Side-chain changes in a minibinder directed at an archaeal HEPN domain

A lone tryptophan, set in a helix beside a tyrosine, distinguished the site examined on the target, a HEPN domain-containing protein from Archaea. The rest of the site mixed aromatic, aliphatic and polar side chains from helices and loops, and the binder was a helical protein of 77 residues. All structures described here were modelled, and every effect on binding is a prediction drawn from them, not a measurement.

Target sequence: MDQIKWYLDQKKGIELVEPTDNLRAAYFIKAEEALDTLRTSKSRDWQLTTAYYTIYHGIYSLLMKLGVKCEIHSCTIEFTKRFLKDYFSAEDFELIDKAFSARINSQYYVNRKVSDQNYDLIIKKTPAFLVKCKNVVLEQKEIESIRKNISSLE

Starting binder sequence: GEERERRLEAYFEESLGAVAETAKENPAAAVELMKEAMRELRERYQATPEQGERFFKVFKAVLLSFMGEEAFEERAR

Computed backbone of the complex, before any changes:
Amino acid sequence: MDQIKWYLDQKKGIELVEPTDNLRAAYFIKAEEALDTLRTSKSRDWQLTTAYYTIYHGIYSLLMKLGVKCEIHSCTIEFTKRFLKDYFSAEDFELIDKAFSARINSQYYVNRKVSDQNYDLIIKKTPAFLVKCKNVVLEQKEIESIRKNISSLE
Amino acid sequence: GEERERRLEAYFEESLGAVAETAKENPAAAVELMKEAMRELRERYQATPEQGERFFKVFKAVLLSFMGEEAFEERAR
């Protein structure tokens, strides 16, 4: 089954909404606030959690520019891999996947810790990833093409 | 005993990891894996009702990163 189509069928999954620059800006501010928290936190678990939310809100700001609403975290990530892949490197997707897994580990595991290697990668690369999200330019023609593709899957 | 509690927690964390990894590709299969893990925790590892409730809440919280709550509830029945 096409995972994007599966998310389109879910109540909290992918929904087309009005694209707005205001919501893009608002979610980017949320990402910047998470980055500020990451930089002032002394807790490794909080650093990993806020790094993830920096990345996630950075991505979600782009979804708002596209007019795509989604309340499921893995759906947002799969959407990005399918429809925004040209804006992100393989290393960026490795960062996203590792940050997502590290957030789950840091919030829910007591005896299982994120490796020092993954921790270092996430903390070091998160600020540059957010800068990349800020600098993505989505042309109107591309926005319309992506939205049309989503409509055809419904 | 203390050793049984260690085995209980180790099994839970291992199962949670497997559920999360499975959910990346197939959230529905991950719910089935959760249901099997919950049975093992109760029957093999003698989790108390309070421990079982805690484990279920954590499994659910993880799985809601991968699927909507309605889809989870339907599959978890």

Every change was made in the binder. Each variant was built on, and compared with, the best design so far, called the parent sequence.

In p.Glu13Leu/p.Met67Ile, the changes replaced a first-helix glutamate, which hydrogen-bonded to the backbone of target Val110 and touched Asn111, and a loop methionine resting on target Trp6. The variant was expected to bind far less tightly than the parent sequence. It could not be placed reliably on the target. Leucine cannot make the side-chain hydrogen bond, but either change could have been responsible.

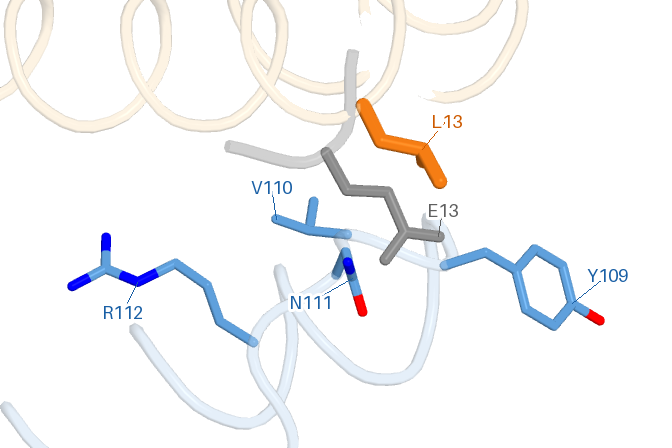
The p.Glu13Leu change near target Val110 and Asn111, with the old side chain gray, the new one orange and target residues blue. Dashes in these pictures mark polar contacts in a single prediction; the description keeps to bonds found in a majority of the models.

The p.Ser65Trp change fell in the third helix, where serine hydrogen-bonded to target Arg103, lay against Phe100 and bonded through its backbone to Ser74. Affinity was estimated to be far below that of the parent sequence. No dependable binding geometry emerged, suggesting that an indole ring was too large for this closely surrounded position.

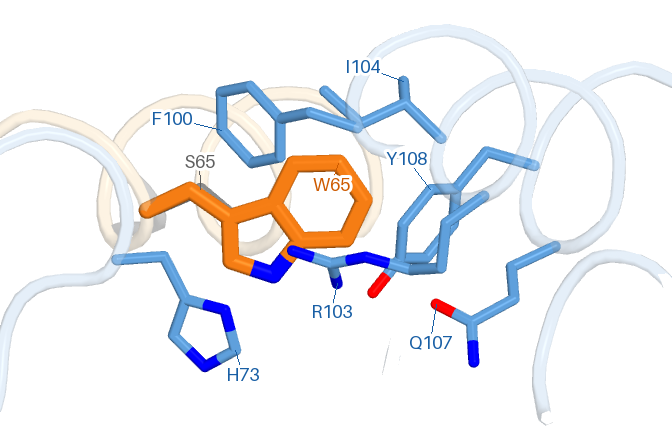
The p.Ser65Trp change, overlaid on the parent pose, with target His73, Phe100 and Arg103.

The p.Leu16Phe/p.Ala71Arg variant altered a first-helix leucine lying against target Tyr109 and a fourth-helix alanine that grazed target Gln10. The computed verdict was strongly detrimental. The complex was too uncertain to show whether the added ring or the added charge was at fault.

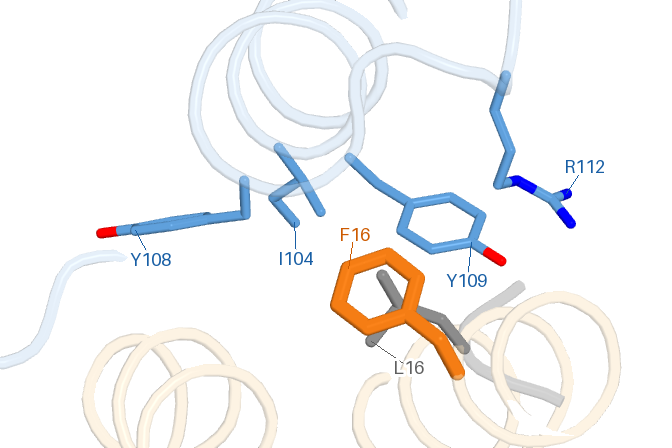
The p.Leu16Phe change with target Ile104, Tyr108 and Tyr109.

In p.Glu13Asn/p.Gly68Trp, the side chain reaching target Val110 and Asn111 was shortened, and tryptophan replaced a loop glycine whose backbone bonded to target Gln10. Predicted binding deteriorated sharply. No trustworthy placement was found, perhaps because of lost reach at position 13, crowding at position 68, or both.

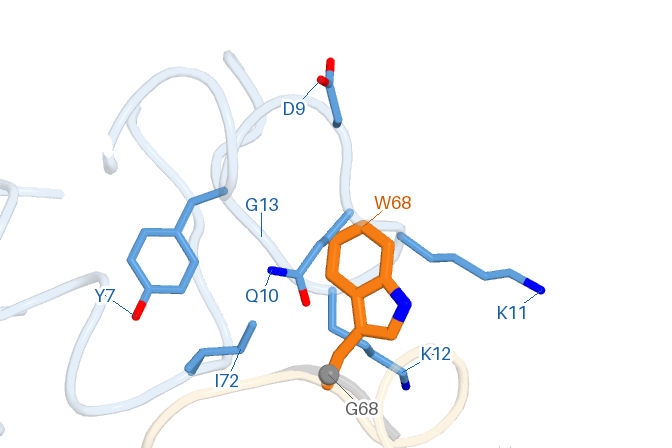
The p.Gly68Trp change, overlaid on the parent pose, with target Gln10, Lys12 and Ile72.

Both changes in p.Ala20Phe/p.Glu25Arg lay in the first helix, where alanine only brushed target Tyr109 and the glutamate backbone bonded to target Gln3. The modelled effect was favorable, and this variant became the parent sequence. Phe20 settled against target Ser101 and Ile104, while Arg25 scarcely reached Gln3 and binder Lys24 lost its hydrogen bond to Ser101. Burial of nonpolar surface by the ring plausibly outweighed the lost bonds, although neither change was tested alone.

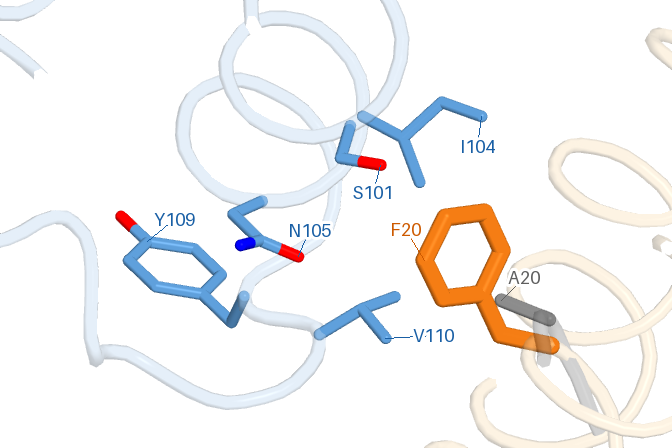
The p.Ala20Phe change with target Ser101, Ile104 and Tyr109.

The p.Phe20Ala/p.Ser65Phe variant withdrew that ring from target Ser101 and Ile104 and placed another where serine met target Ser74, Phe100 and Arg103. It was expected to bind much more weakly than the parent sequence. No reliable complex formed in the model. The result was consistent with poor tolerance of bulk at position 65, but removing Phe20 may also have contributed.

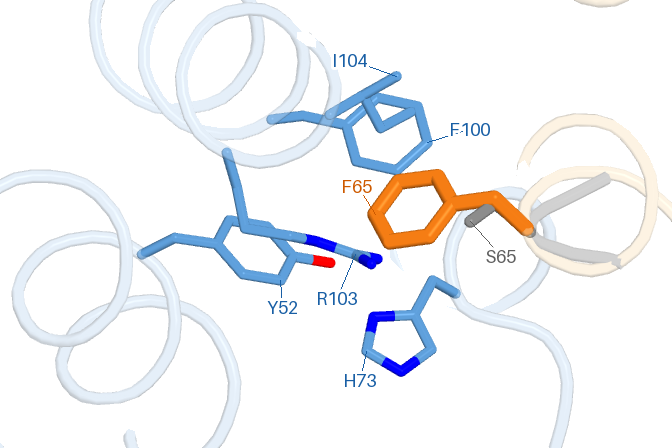
The p.Ser65Phe change, overlaid on the parent pose, with target Phe100, Arg103 and Ile104.

In p.Ala61Gly/p.Gly68Ser, a third-helix methyl group touching target Tyr108 was removed, and the glycine bonded to target Gln10 acquired a small side chain. Estimated affinity rose, and both changes were carried forward. The Gly61 backbone now hydrogen-bonded to Tyr108 and Ser68 kept the bond to Gln10, although binder Glu70 lost a salt bridge with target Lys11. Removing the methyl may have let the tyrosine approach the backbone, but the two contributions were not separated.

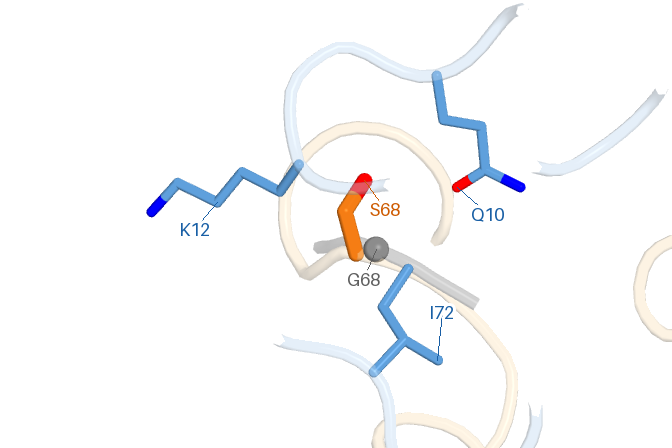
The p.Gly68Ser change with target Gln10, Lys12 and Ile72.

The p.Leu16Val/p.Phe20Trp variant shortened the leucine that touched target Tyr109 and bonded to it through the backbone, and enlarged the ring on target Ser101 and Ile104. The pair was computed to be detrimental. Trp20 additionally reached target Asn105, but Val16 lost the backbone bond, and binder Gly61 and Val62 lost their contacts with target Tyr108. Gains along the first helix apparently came at the expense of the third.

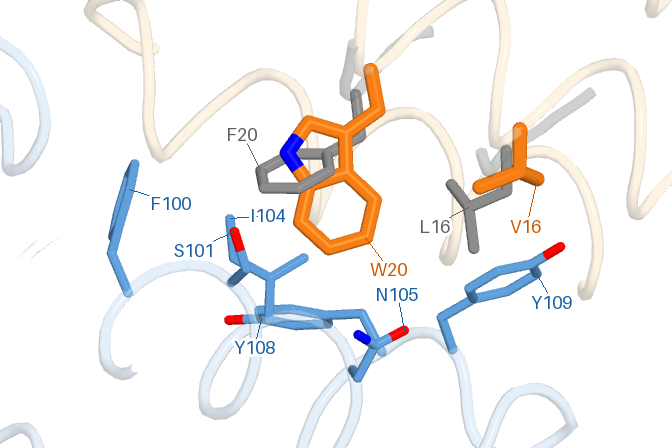
The p.Leu16Val/p.Phe20Trp changes with target Ser101, Ile104, Asn105 and Tyr109.

In p.Leu16Ile/p.Glu70Val, the same leucine became its isomer, and valine replaced a fourth-helix glutamate in marginal contact with target Lys12. Modelled binding declined. Ile16 kept both interactions with target Tyr109, Val70 made no lasting contact, and binder Ser68 gained a hydrogen bond to target Gln10. These contacts did not explain the decline.

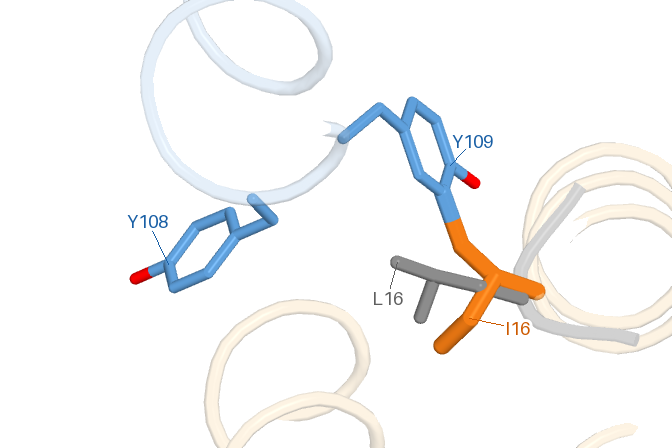
The p.Leu16Ile change with target Tyr108 and Tyr109.

The p.Pro27Asp change replaced a second-helix proline seated against target Trp6. Its predicted effect was highly unfavorable. Aspartate still touched the tryptophan, but binder Met67 no longer did, and the backbone bonds from binder Lys24 to target Gln3 and from binder Phe66 to target Tyr7 disappeared. A carboxylate was probably a poor substitute for a rigid, nonpolar ring against the indole.

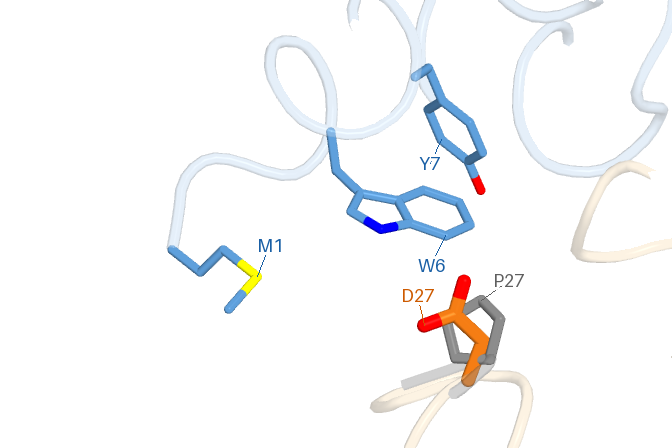
The p.Pro27Asp change with target Met1, Trp6 and Tyr7.

The p.Asn26Gln/p.Ser65Ala variant lengthened a loop residue lacking stable target contact and removed the hydroxyl that bonded to target Arg103. It was expected to bind less tightly than the parent sequence. Gln26 remained unengaged, while Ala65 retained target Ser74 and Phe100 but lost Arg103. That missing hydrogen bond was the likelier cause, though it was not isolated.

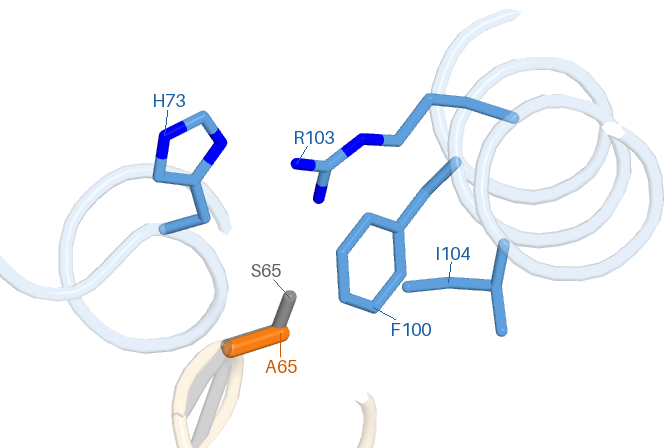
The p.Ser65Ala change with target Phe100 and Arg103.

The p.Glu36Arg change reversed a second-helix charge that had no regular partner on the target. Estimated affinity stayed close to that of the parent sequence, which was retained. Arginine found no partner either, presumably explaining the indifference.

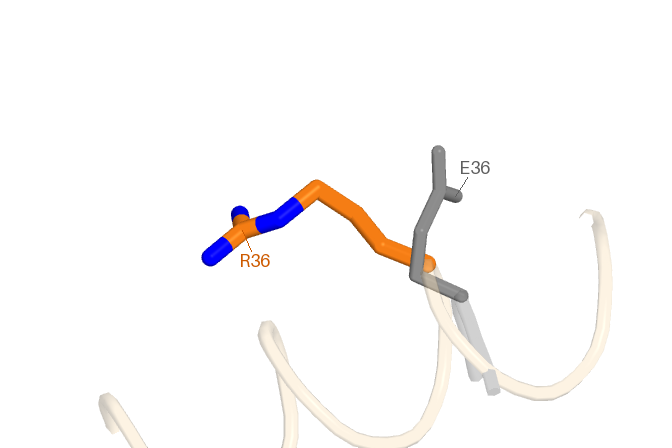
The p.Glu36Arg change, with no target residue near enough to draw.

In p.Leu16Pro, only the leucine on target Tyr109 was replaced. The prediction was detrimental to binding. Pro16 touched target Val110 instead, giving up both packing and the backbone bond to Tyr109, and binder Val62 lost contact with target Tyr108. Proline, being short and lacking an amide hydrogen, may have disturbed the seating of the helix.

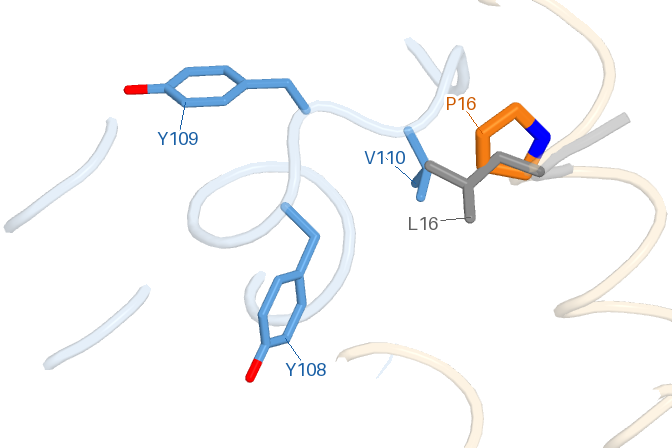
The p.Leu16Pro change with target Tyr108, Tyr109 and Val110.

The p.Ser65Asn change put an amide where serine engaged target Ser74, Phe100 and Arg103. Predicted binding improved, and the variant became the parent sequence. Asn65 gave up a bond to Ser74 but kept the backbone-to-backbone one, held Phe100 and Arg103, and newly reached target Ile104. A modestly larger, neutral side chain seemed to fill the space better while still bonding to the arginine.

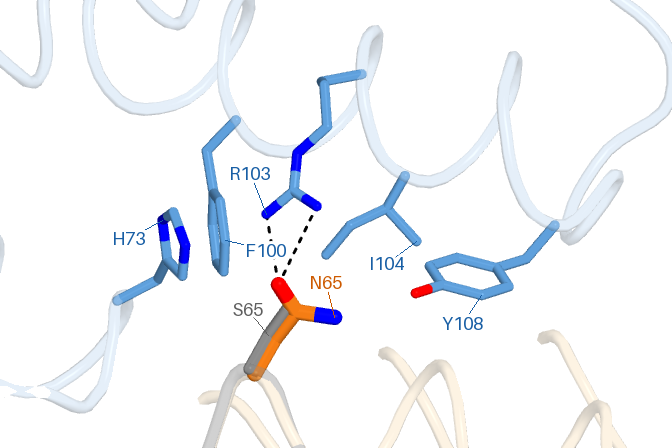
The p.Ser65Asn change with target Phe100, Arg103 and Ile104.

The p.Gly1Ser change altered the amino terminus, which had no persistent target contact. The computed effect was neutral, and the change was not kept. Serine likewise stayed clear of the interface.

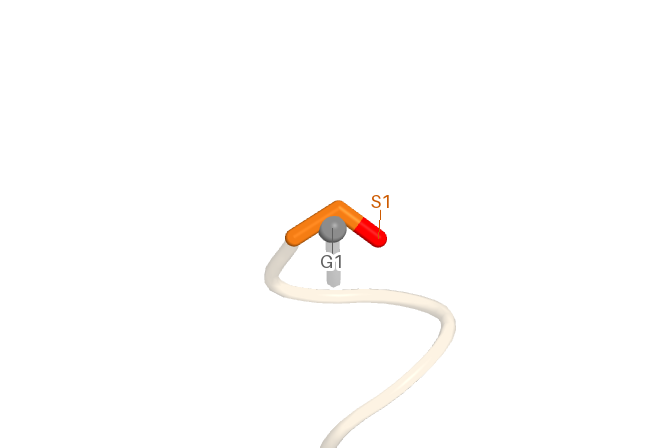
The p.Gly1Ser change, with no target residue within drawing distance.

In p.Phe20Arg/p.Asn65Asp, charges replaced the ring then covering target Ser101, Ile104 and Val110 and the amide bonded to target Arg103. The variant was expected to bind far less tightly than the parent sequence. Asp65 formed a salt bridge with Arg103 but left Ile104, while Arg20 hydrogen-bonded to target Ser101 and Asn105 and lay near the like charge of target Arg112. Repulsion and the cost of stripping water from charged groups may have outweighed the new bonds, though neither change could be blamed alone.

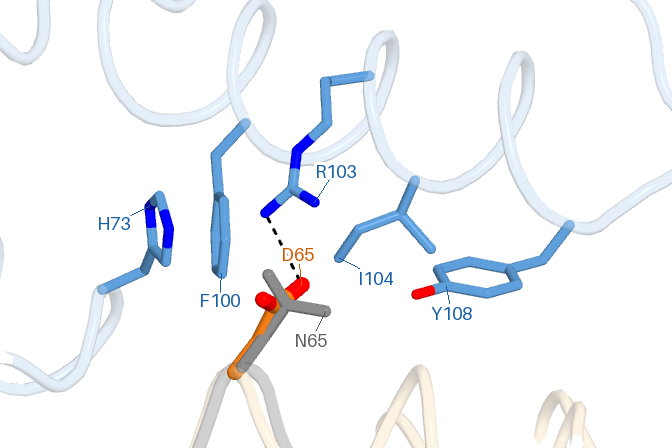
The p.Asn65Asp change with target His73, Phe100 and Arg103.

The p.Leu8Ala change trimmed a first-helix leucine without sustained target contact. Affinity was estimated to be similar to that of the parent sequence, which stayed in place. Alanine also made no steady contact, and a regained bond from binder Lys24 to target Ser101 brought no evident benefit.

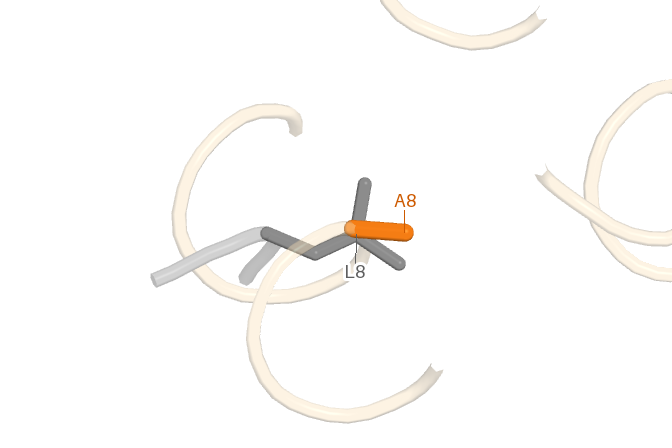
The p.Leu8Ala change, with no target residue close enough to show.

The p.Ser68Tyr change enlarged the loop serine that touched target Lys12 and bonded through its backbone to target Gln10. The computed verdict was detrimental. Tyrosine spread across target Gln10, Lys12, Gly13 and Ile72 and bonded to the Lys12 backbone, but the bond to Gln10 was lost. Broader contact apparently did not compensate for the loop geometry that a small residue allowed.

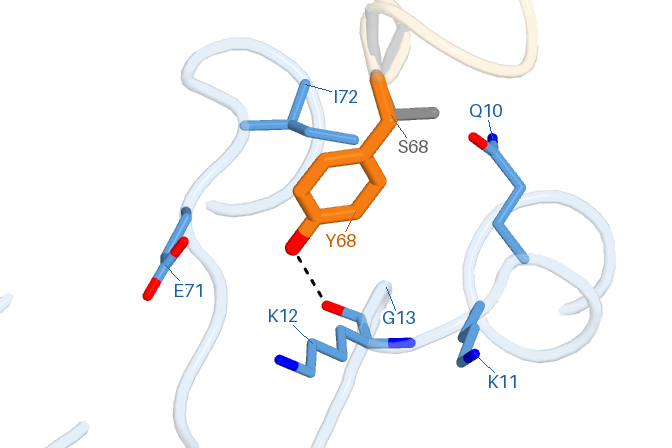
The p.Ser68Tyr change with target Gln10, Lys12, Gly13 and Ile72.

The best design overall carried p.Ala20Phe/p.Glu25Arg/p.Ala61Gly/p.Ser65Asn/p.Gly68Ser. It was predicted to bind far better than the starting design, and its interface was modelled with confidence.

Final binder sequence: GEERERRLEAYFEESLGAVFETAKRNPAAAVELMKEAMRELRERYQATPEQGERFFKVFKGVLLNFMSEEAFEERAR

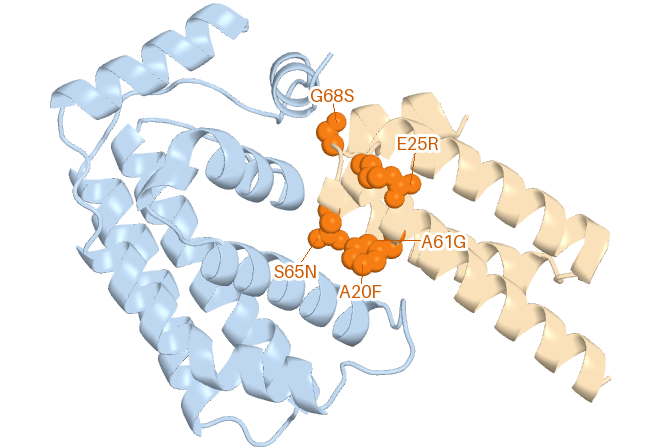
The whole final complex, with the target pale blue, the binder pale orange and side chains differing from the start as orange spheres.

Taken together, the predictions favored nonpolar cover for the target surface from Phe100 to Val110, supplied by binder Leu16, Phe20, Val58, Val62 and Phe66, with the Gly61 backbone bonding to target Tyr108. At binder position 65 they favored a compact, neutral, polar side chain, best of all asparagine, which bonded to target Arg103 while touching Phe100 and Ile104. Target Trp6 was met by binder Pro27 and Met67, and a small residue at position 68 preserved the backbone bond to target Gln10.

The predictions disfavored aromatic bulk at binder positions 65 and 68, aspartate at 27 and the paired charges at 20 and 65. Every variant that replaced Leu16 or Phe20 also fared worse, although most carried a second change, whereas the changes at positions 1, 8 and 36 mattered little. Added contacts alone did not assure better predicted binding, particularly when existing packing or backbone bonds were given up for them.